Biochemist: The target is a bacterial DUF2283 domain-containing protein, possibly just one domain of it: MQITYDREVDALYIRFLKATVTTREVAEGIAVDYAADGRVAGIEILDANKRLKDLEVLRHVVFEETGPDTSTPT

Structural biologist: The site spans strands and loops, mixing many acidic side chains with basic and hydrophobic ones. The structures are computed, and every effect on binding is a prediction rather than a measurement.

Biochemist: The starting binder is an antibody Fv: VH: EVQLEESGGGLVTPGGSLRLSCAASGYSISSYDYSWVRQTPEKRLEWVAFIDEDGDIISYPDTVKGRFTISRDDAKNTLYLQMSSLQSEDTAMYYCTREVRRRFLYWGRGTTLTVSS VL: QAVVTQESALTTSPGETVTLTCRSSTGAGFDSVKINWVQEKPDHLFTGLIGAFNKRMAGVPVRFSGSLIGGKAALTITGAQTEDEAIYFCALIYQNSWVFGGGTKLTVL

Structure prediction before any mutation:
């Protein structure tokens, strides 16, 4: 997963998959890139300073798996 | 500030070859896609080449396919357009463009190619 | 092959509001994600004005705005100025290629 911020266009992009994409604006200033098979390839947030209030949050990413663990502990 | 500077344009006879260069300053090219776009003497804009940020996706319109080759050298921060079998209809002002996910275009200053006897 | 059509010329006056339009021969309505607007000034100076999602590019005056009107892409200049006299191109992404309109020559008298 790659996260990029473009200072010139004030856009945040989260890329999950490198592919040729079809883009949909799903809300004002928020777009989703879809791969040909319908998987989400990326997400774009325009006017990121305004929408995210504090871009510093991008320096503190935490990945947590929550909910019931179905992978059977040993 | 983004700056793109094309060079290498000039006068070439039909059938000749020429390489255009596009030097970027103020940023690294490694995170961006690039195109070459030309403006004909009739003032029409034509896309002629595309290369993605990894060089994995390269495309051309049929009018130049097999004659033009786009490449990038990220270590030199430079894009190239190698042109061969040039014809009079290739006469144009050639622009290097930086693309942000094919949604935002930043234009260079252009370099002129004239194909004439 | 997609064809993109623009007005060939428009005339306006300083302080007036003018709207340039752009349409595609494909008949599928425009999506702002696929449209850019570009200004050409002398001598061959190209500047991106409006990117995808009708986003005004950095440094572009607020009098320039992009929109979708009746299945067409539109560039509106609210309060035109004499320095806005230029050629304006719309650009469409179609099948992974840029397709450009023929350009609209805007005269400001």

Numbering is sequential along each chain. HC and LC mark the binder's heavy and light chains, and unmarked residues are the target's. What does HC R103E do?

Structural biologist: In CDR-H3, HC R103 hydrogen-bonds to T23 and forms salt bridges with D33 and E44. Reversing its charge is predicted to leave stability about the same, so the starting design stays. The glutamate sits near the like-charged E44, and the contacts don't explain why that is tolerated.

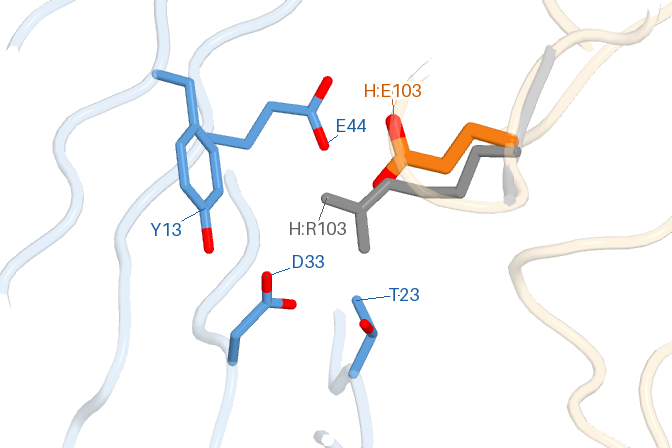
HC R103E near Y13, T23, D33 and E44, with the old side chain gray, the new one orange and target residues blue. These views use one predicted model apiece and draw its polar contacts as dashes; the discussion ignores those that don't recur across predictions.

Biochemist: And LC V33Q, in CDR-L1?

Structural biologist: The valine rests against T23. Predicted stability hardly moves, and the edit is dropped. Glutamine keeps that contact and adds a hydrogen bond to the T23 backbone, which may only repay the cost of taking a polar group out of water.

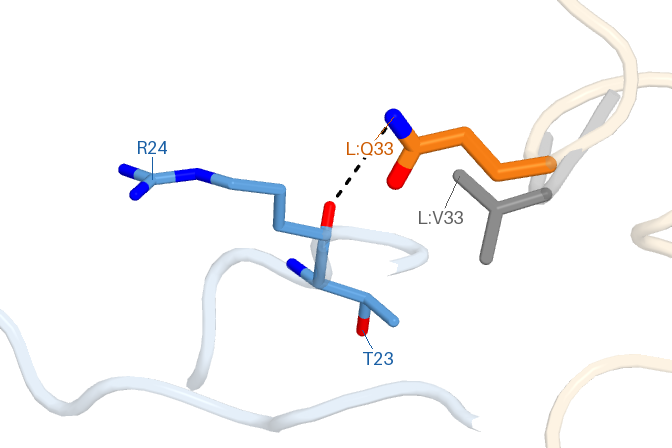
LC V33Q beside T23 and R24.

Biochemist: What about HC R98Y with HC Y106F?

Structural biologist: Both are in CDR-H3, where HC R98 pairs with E8 and HC Y106 lies against E8 and V9. The complex is predicted to be about as stable, so neither edit is kept. The new tyrosine has no lasting contact and the phenylalanine only grazes E8. However, HC Y27 now hydrogen-bonds to E8 and HC V100 meets V9, perhaps compensating.

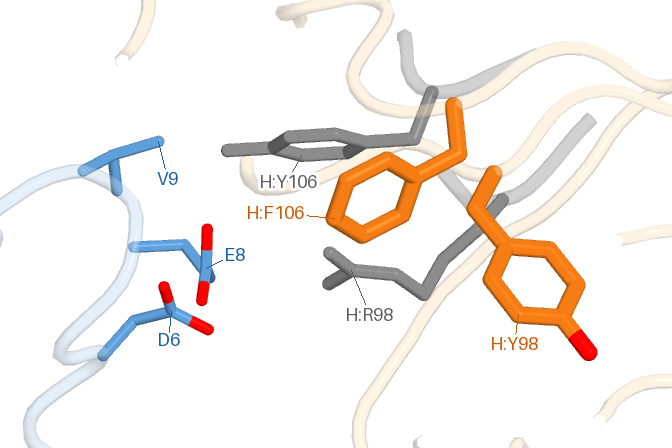
HC R98Y and HC Y106F with D6, E8 and V9.

Biochemist: Suppose we combine HC R101N and LC D31I.

Structural biologist: HC R101, in CDR-H3, lies against Y13 and forms a salt bridge with E44, while LC D31 in CDR-L1 has no consistent contact. This design is predicted to destabilize the complex greatly and is discarded. No reliable binding arrangement emerges. Losing the arginine is the likelier cause, though the edits aren't separated.

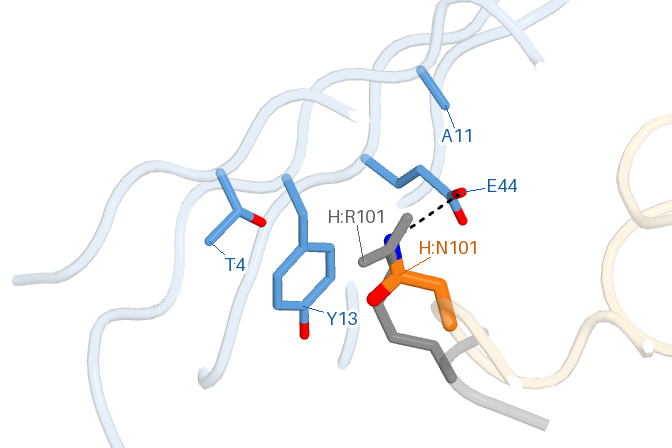
HC R101N with T4, A11, Y13 and E44.

Biochemist: How does LC F53M fare?

Structural biologist: This CDR-L2 phenylalanine sits against E25, A31 and L46. The edit is predicted to stabilize the complex, giving the best design so far. Methionine keeps those partners and reaches G29. Meanwhile, LC S32 hydrogen-bonds to E25, and HC R103 and LC K55 touch L46. A flexible hydrophobic chain probably fits this patch more closely than a rigid ring.

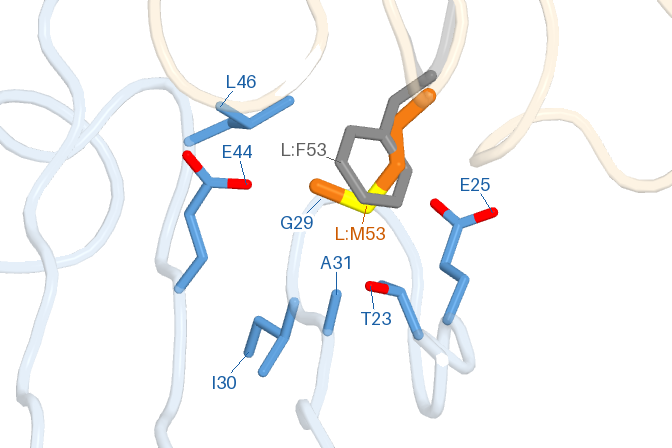
LC F53M among T23, E25, G29, I30, A31, E44 and L46.

Biochemist: On that background, what does HC R101D do?

Structural biologist: The arginine now contacts Y13 and pairs with both D33 and E44. Aspartate is predicted to destabilize the complex severely and is rejected. The binder's placement becomes uncertain. This edit comes alone, so the position itself matters, presumably because a short acid loses the salt bridges and brings negative charge to an acidic patch.

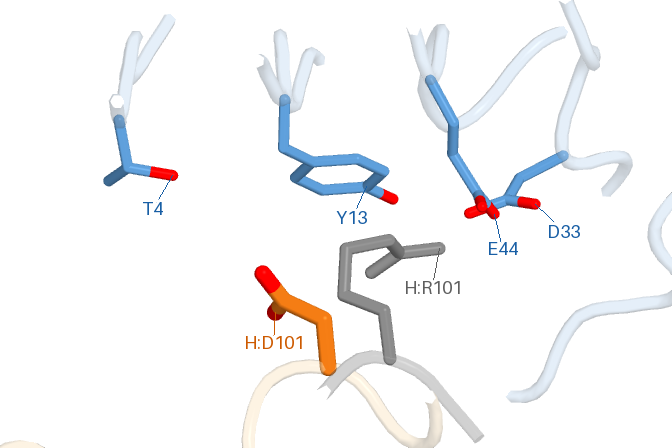
HC R101D with T4, Y13, D33 and E44.

Biochemist: And HC R101A together with LC K55V?

Structural biologist: The arginine has those same partners. LC K55, in CDR-L2, hydrogen-bonds to the V9 backbone, touches V9 and L46, and pairs with D47. The pair is predicted to destabilize the complex sharply and is set aside. There is no dependable model of the interface. Both edits remove a positive charge facing acids, so the lysine's share is unknown.

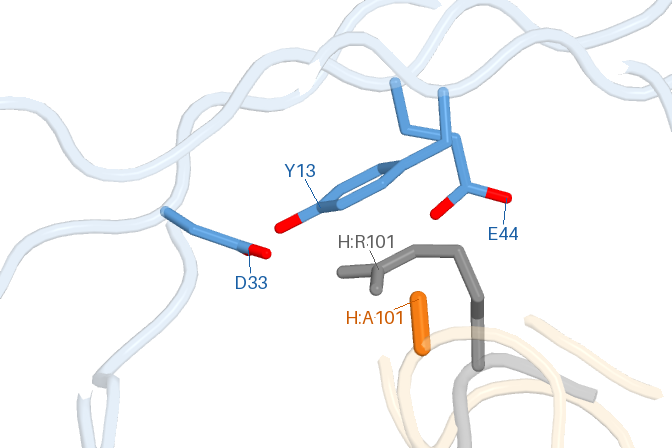
HC R101A near Y13, D33 and E44.

Biochemist: What about HC R101K with HC R103H?

Structural biologist: HC R101 spans Y13, D33 and E44, while HC R103 pairs with E44 and touches L46. These edits are predicted to destabilize the complex and aren't kept. Lysine still meets Y13 but loses the salt bridges and sits near the positive R15. Histidine contacts Y13 and hydrogen-bonds to E44, and LC S32 and LC M53 lose E25. Arginine's reach and broad charged tip may matter beyond charge alone, though either edit could contribute.

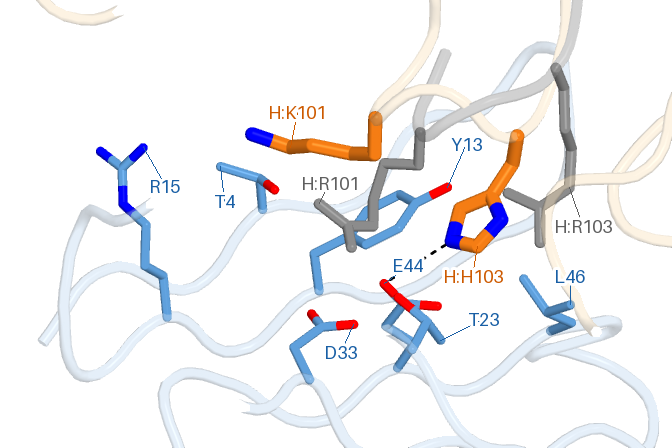
HC R101K and HC R103H with Y13, R15, T23, D33, E44 and L46.

Biochemist: What happens with LC V33F?

Structural biologist: The valine touches T23 and E25 here. Phenylalanine is predicted to destabilize the complex, so valine stays. The ring extends to A31 and L46, but the binder shifts. HC R103 picks up D33 as HC R101 loses it, and HC Y106 loses its hydrogen bond to E8. The rigid bulk probably disturbs the wider fit in a way glutamine does not.

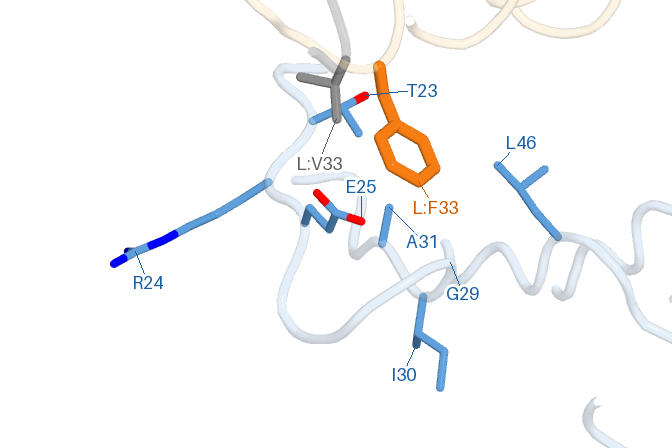
LC V33F with T23, E25, A31 and L46.

Biochemist: And HC R98Y paired with LC S32Y?

Structural biologist: HC R98 pairs with E8, and LC S32 in CDR-L1 hydrogen-bonds to E25. The prediction is essentially unchanged stability, and the best design so far stands. Neither tyrosine holds onto the target. HC R103 meets V9 and LC K34 hydrogen-bonds to the V21 backbone, possibly offsetting the losses.

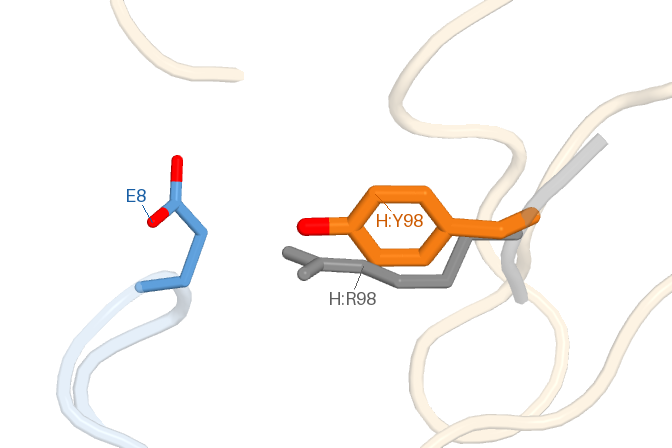
HC R98Y beside E8.

Biochemist: How about HC Y106L with LC D31Y?

Structural biologist: HC Y106 hydrogen-bonds to E8, and LC D31 only brushes T23. Together the edits are predicted to destabilize the complex strongly, and both are dropped. Leucine loses E8, the new tyrosine lies against T23 and R24, and the binder moves, breaking the salt bridges from HC R98 to E8 and HC R101 to E44. That displacement may be the cost, but either edit could drive it.

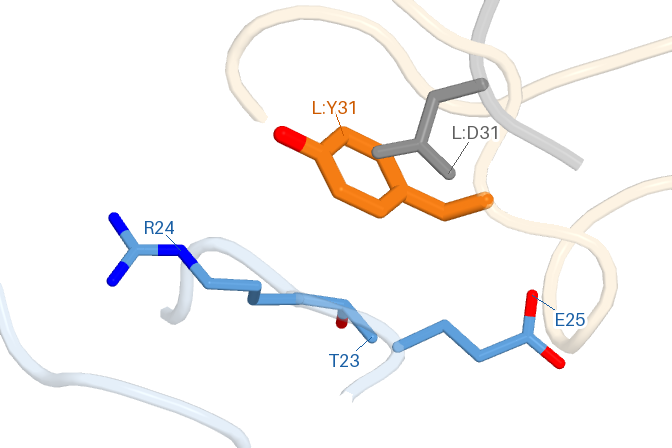
LC D31Y with T23, R24 and E25.

Biochemist: What do HC L105T and LC A52I do?

Structural biologist: HC L105 in CDR-H3 skims E8, and LC A52 in CDR-L2 skims L46. The pair is predicted to stabilize the complex and joins LC F53M in the best design so far. Threonine makes no persistent contact, isoleucine remains marginal to L46, and HC R103 loses L46. The contacts don't explain the gain, though changed support for the loops is conceivable.

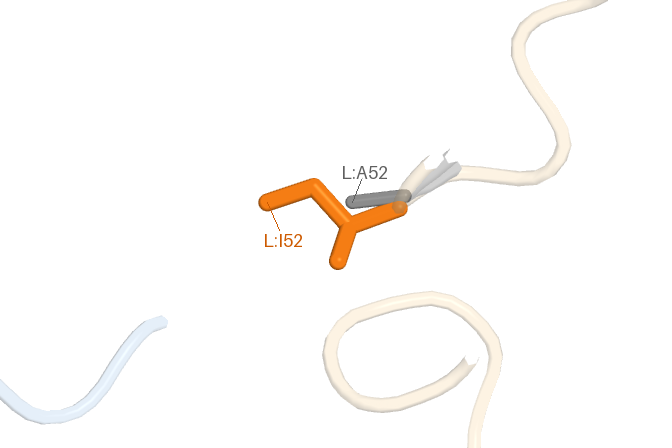
LC A52I, with no target residue near enough to draw.

Biochemist: From there, what about HC R101A with LC V33M?

Structural biologist: The arginine engages Y13, D33 and E44, despite lying near R15, and the valine touches T23 and E25. This design is predicted to destabilize the complex drastically and is rejected. It has no well-defined placement. That fits the other losses of this arginine and leaves methionine's own effect unknown.

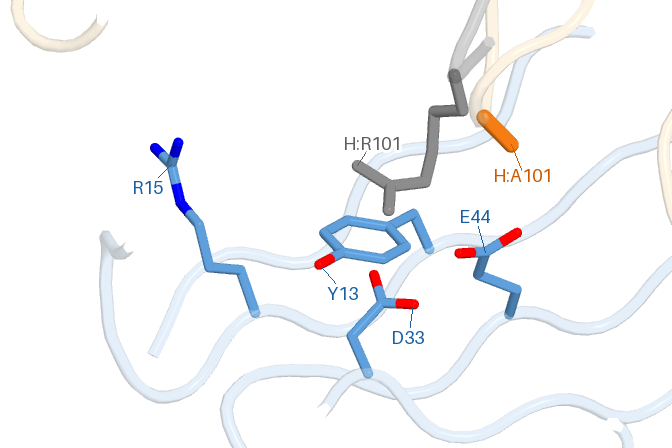
HC R101A with Y13, R15, D33 and E44.

Biochemist: And LC M53F with LC N96T?

Structural biologist: The methionine covers E25, G29, I30, A31 and L46, while LC N96 in CDR-L3 just reaches T20. The combination is predicted to destabilize the complex and isn't carried forward. Phenylalanine gains T23 but loses G29, I30 and L46, and LC S32 and LC V33 lose their contacts. Threonine makes no regular contact. This agrees with the earlier preference for methionine, although LC N96T may contribute.

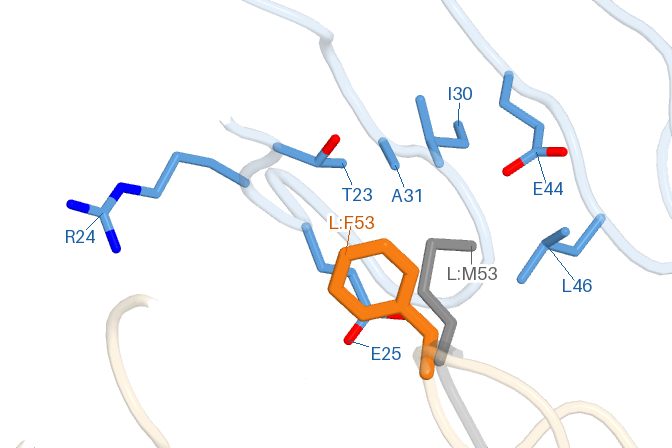
LC M53F with T23, E25, I30, A31 and L46.

Biochemist: What about HC I57M with LC F30V?

Structural biologist: HC I57 in CDR-H2 lies against K18 and A19, and LC F30 in CDR-L1 has no stable contact. These edits are predicted to stabilize the complex, and both are kept. Methionine extends to T20, while valine stays off the target. HC D56 gains a salt bridge with K18, and HC R101 no longer sits close to R15. Better coverage of the K18 loop may help, but neither edit can be credited alone.

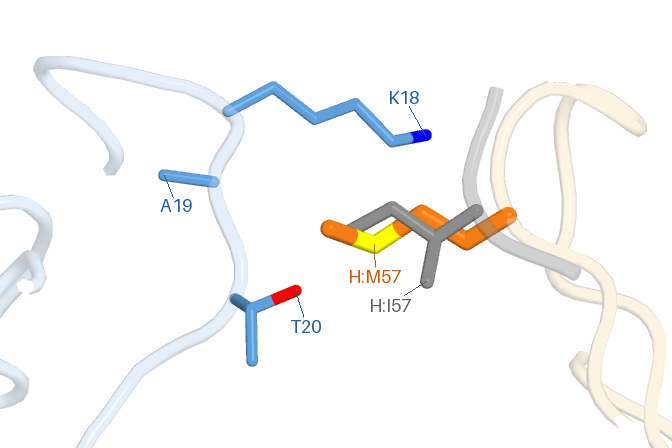
HC I57M beside K18, A19 and T20.

Biochemist: Which design is best overall?

Structural biologist: That one, carrying HC I57M, HC L105T, LC F30V, LC A52I and LC F53M. Together they are predicted to stabilize the complex greatly relative to the start, with a confidently modelled interface. Its sequence is: VH: EVQLEESGGGLVTPGGSLRLSCAASGYSISSYDYSWVRQTPEKRLEWVAFIDEDGDMISYPDTVKGRFTISRDDAKNTLYLQMSSLQSEDTAMYYCTREVRRRFTYWGRGTTLTVSS VL: QAVVTQESALTTSPGETVTLTCRSSTGAGVDSVKINWVQEKPDHLFTGLIGIMNKRMAGVPVRFSGSLIGGKAALTITGAQTEDEAIYFCALIYQNSWVFGGGTKLTVL

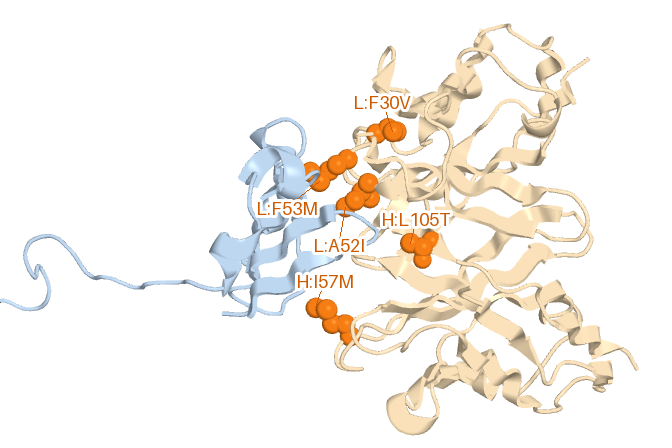
The final complex, with the target pale blue, the binder pale orange and side chains that differ from the start as orange spheres.

Biochemist: So what does this target want from a binder?

Structural biologist: Above all, the predictions favor arginine at HC 101, against Y13 and paired with D33 and E44. They also favor flexible, hydrophobic methionine at LC 53, over the A31 and L46 patch. Methionine at HC 57 suits the K18 loop in the model, though its evidence comes from a paired edit.

Complementary charges surround these positions. HC D52, HC D54 and HC D56 face K18, HC E53 faces R15, and LC K55 faces D47, although none is tested alone. HC R98 and HC R103 appear more replaceable, so a salt bridge in a model need not be essential.

The predictions argue against replacing HC R101, putting phenylalanine at LC 33 or LC 53, and combining HC Y106L with LC D31Y. Extra contacts seem to be of little use when they displace the rest of the interface.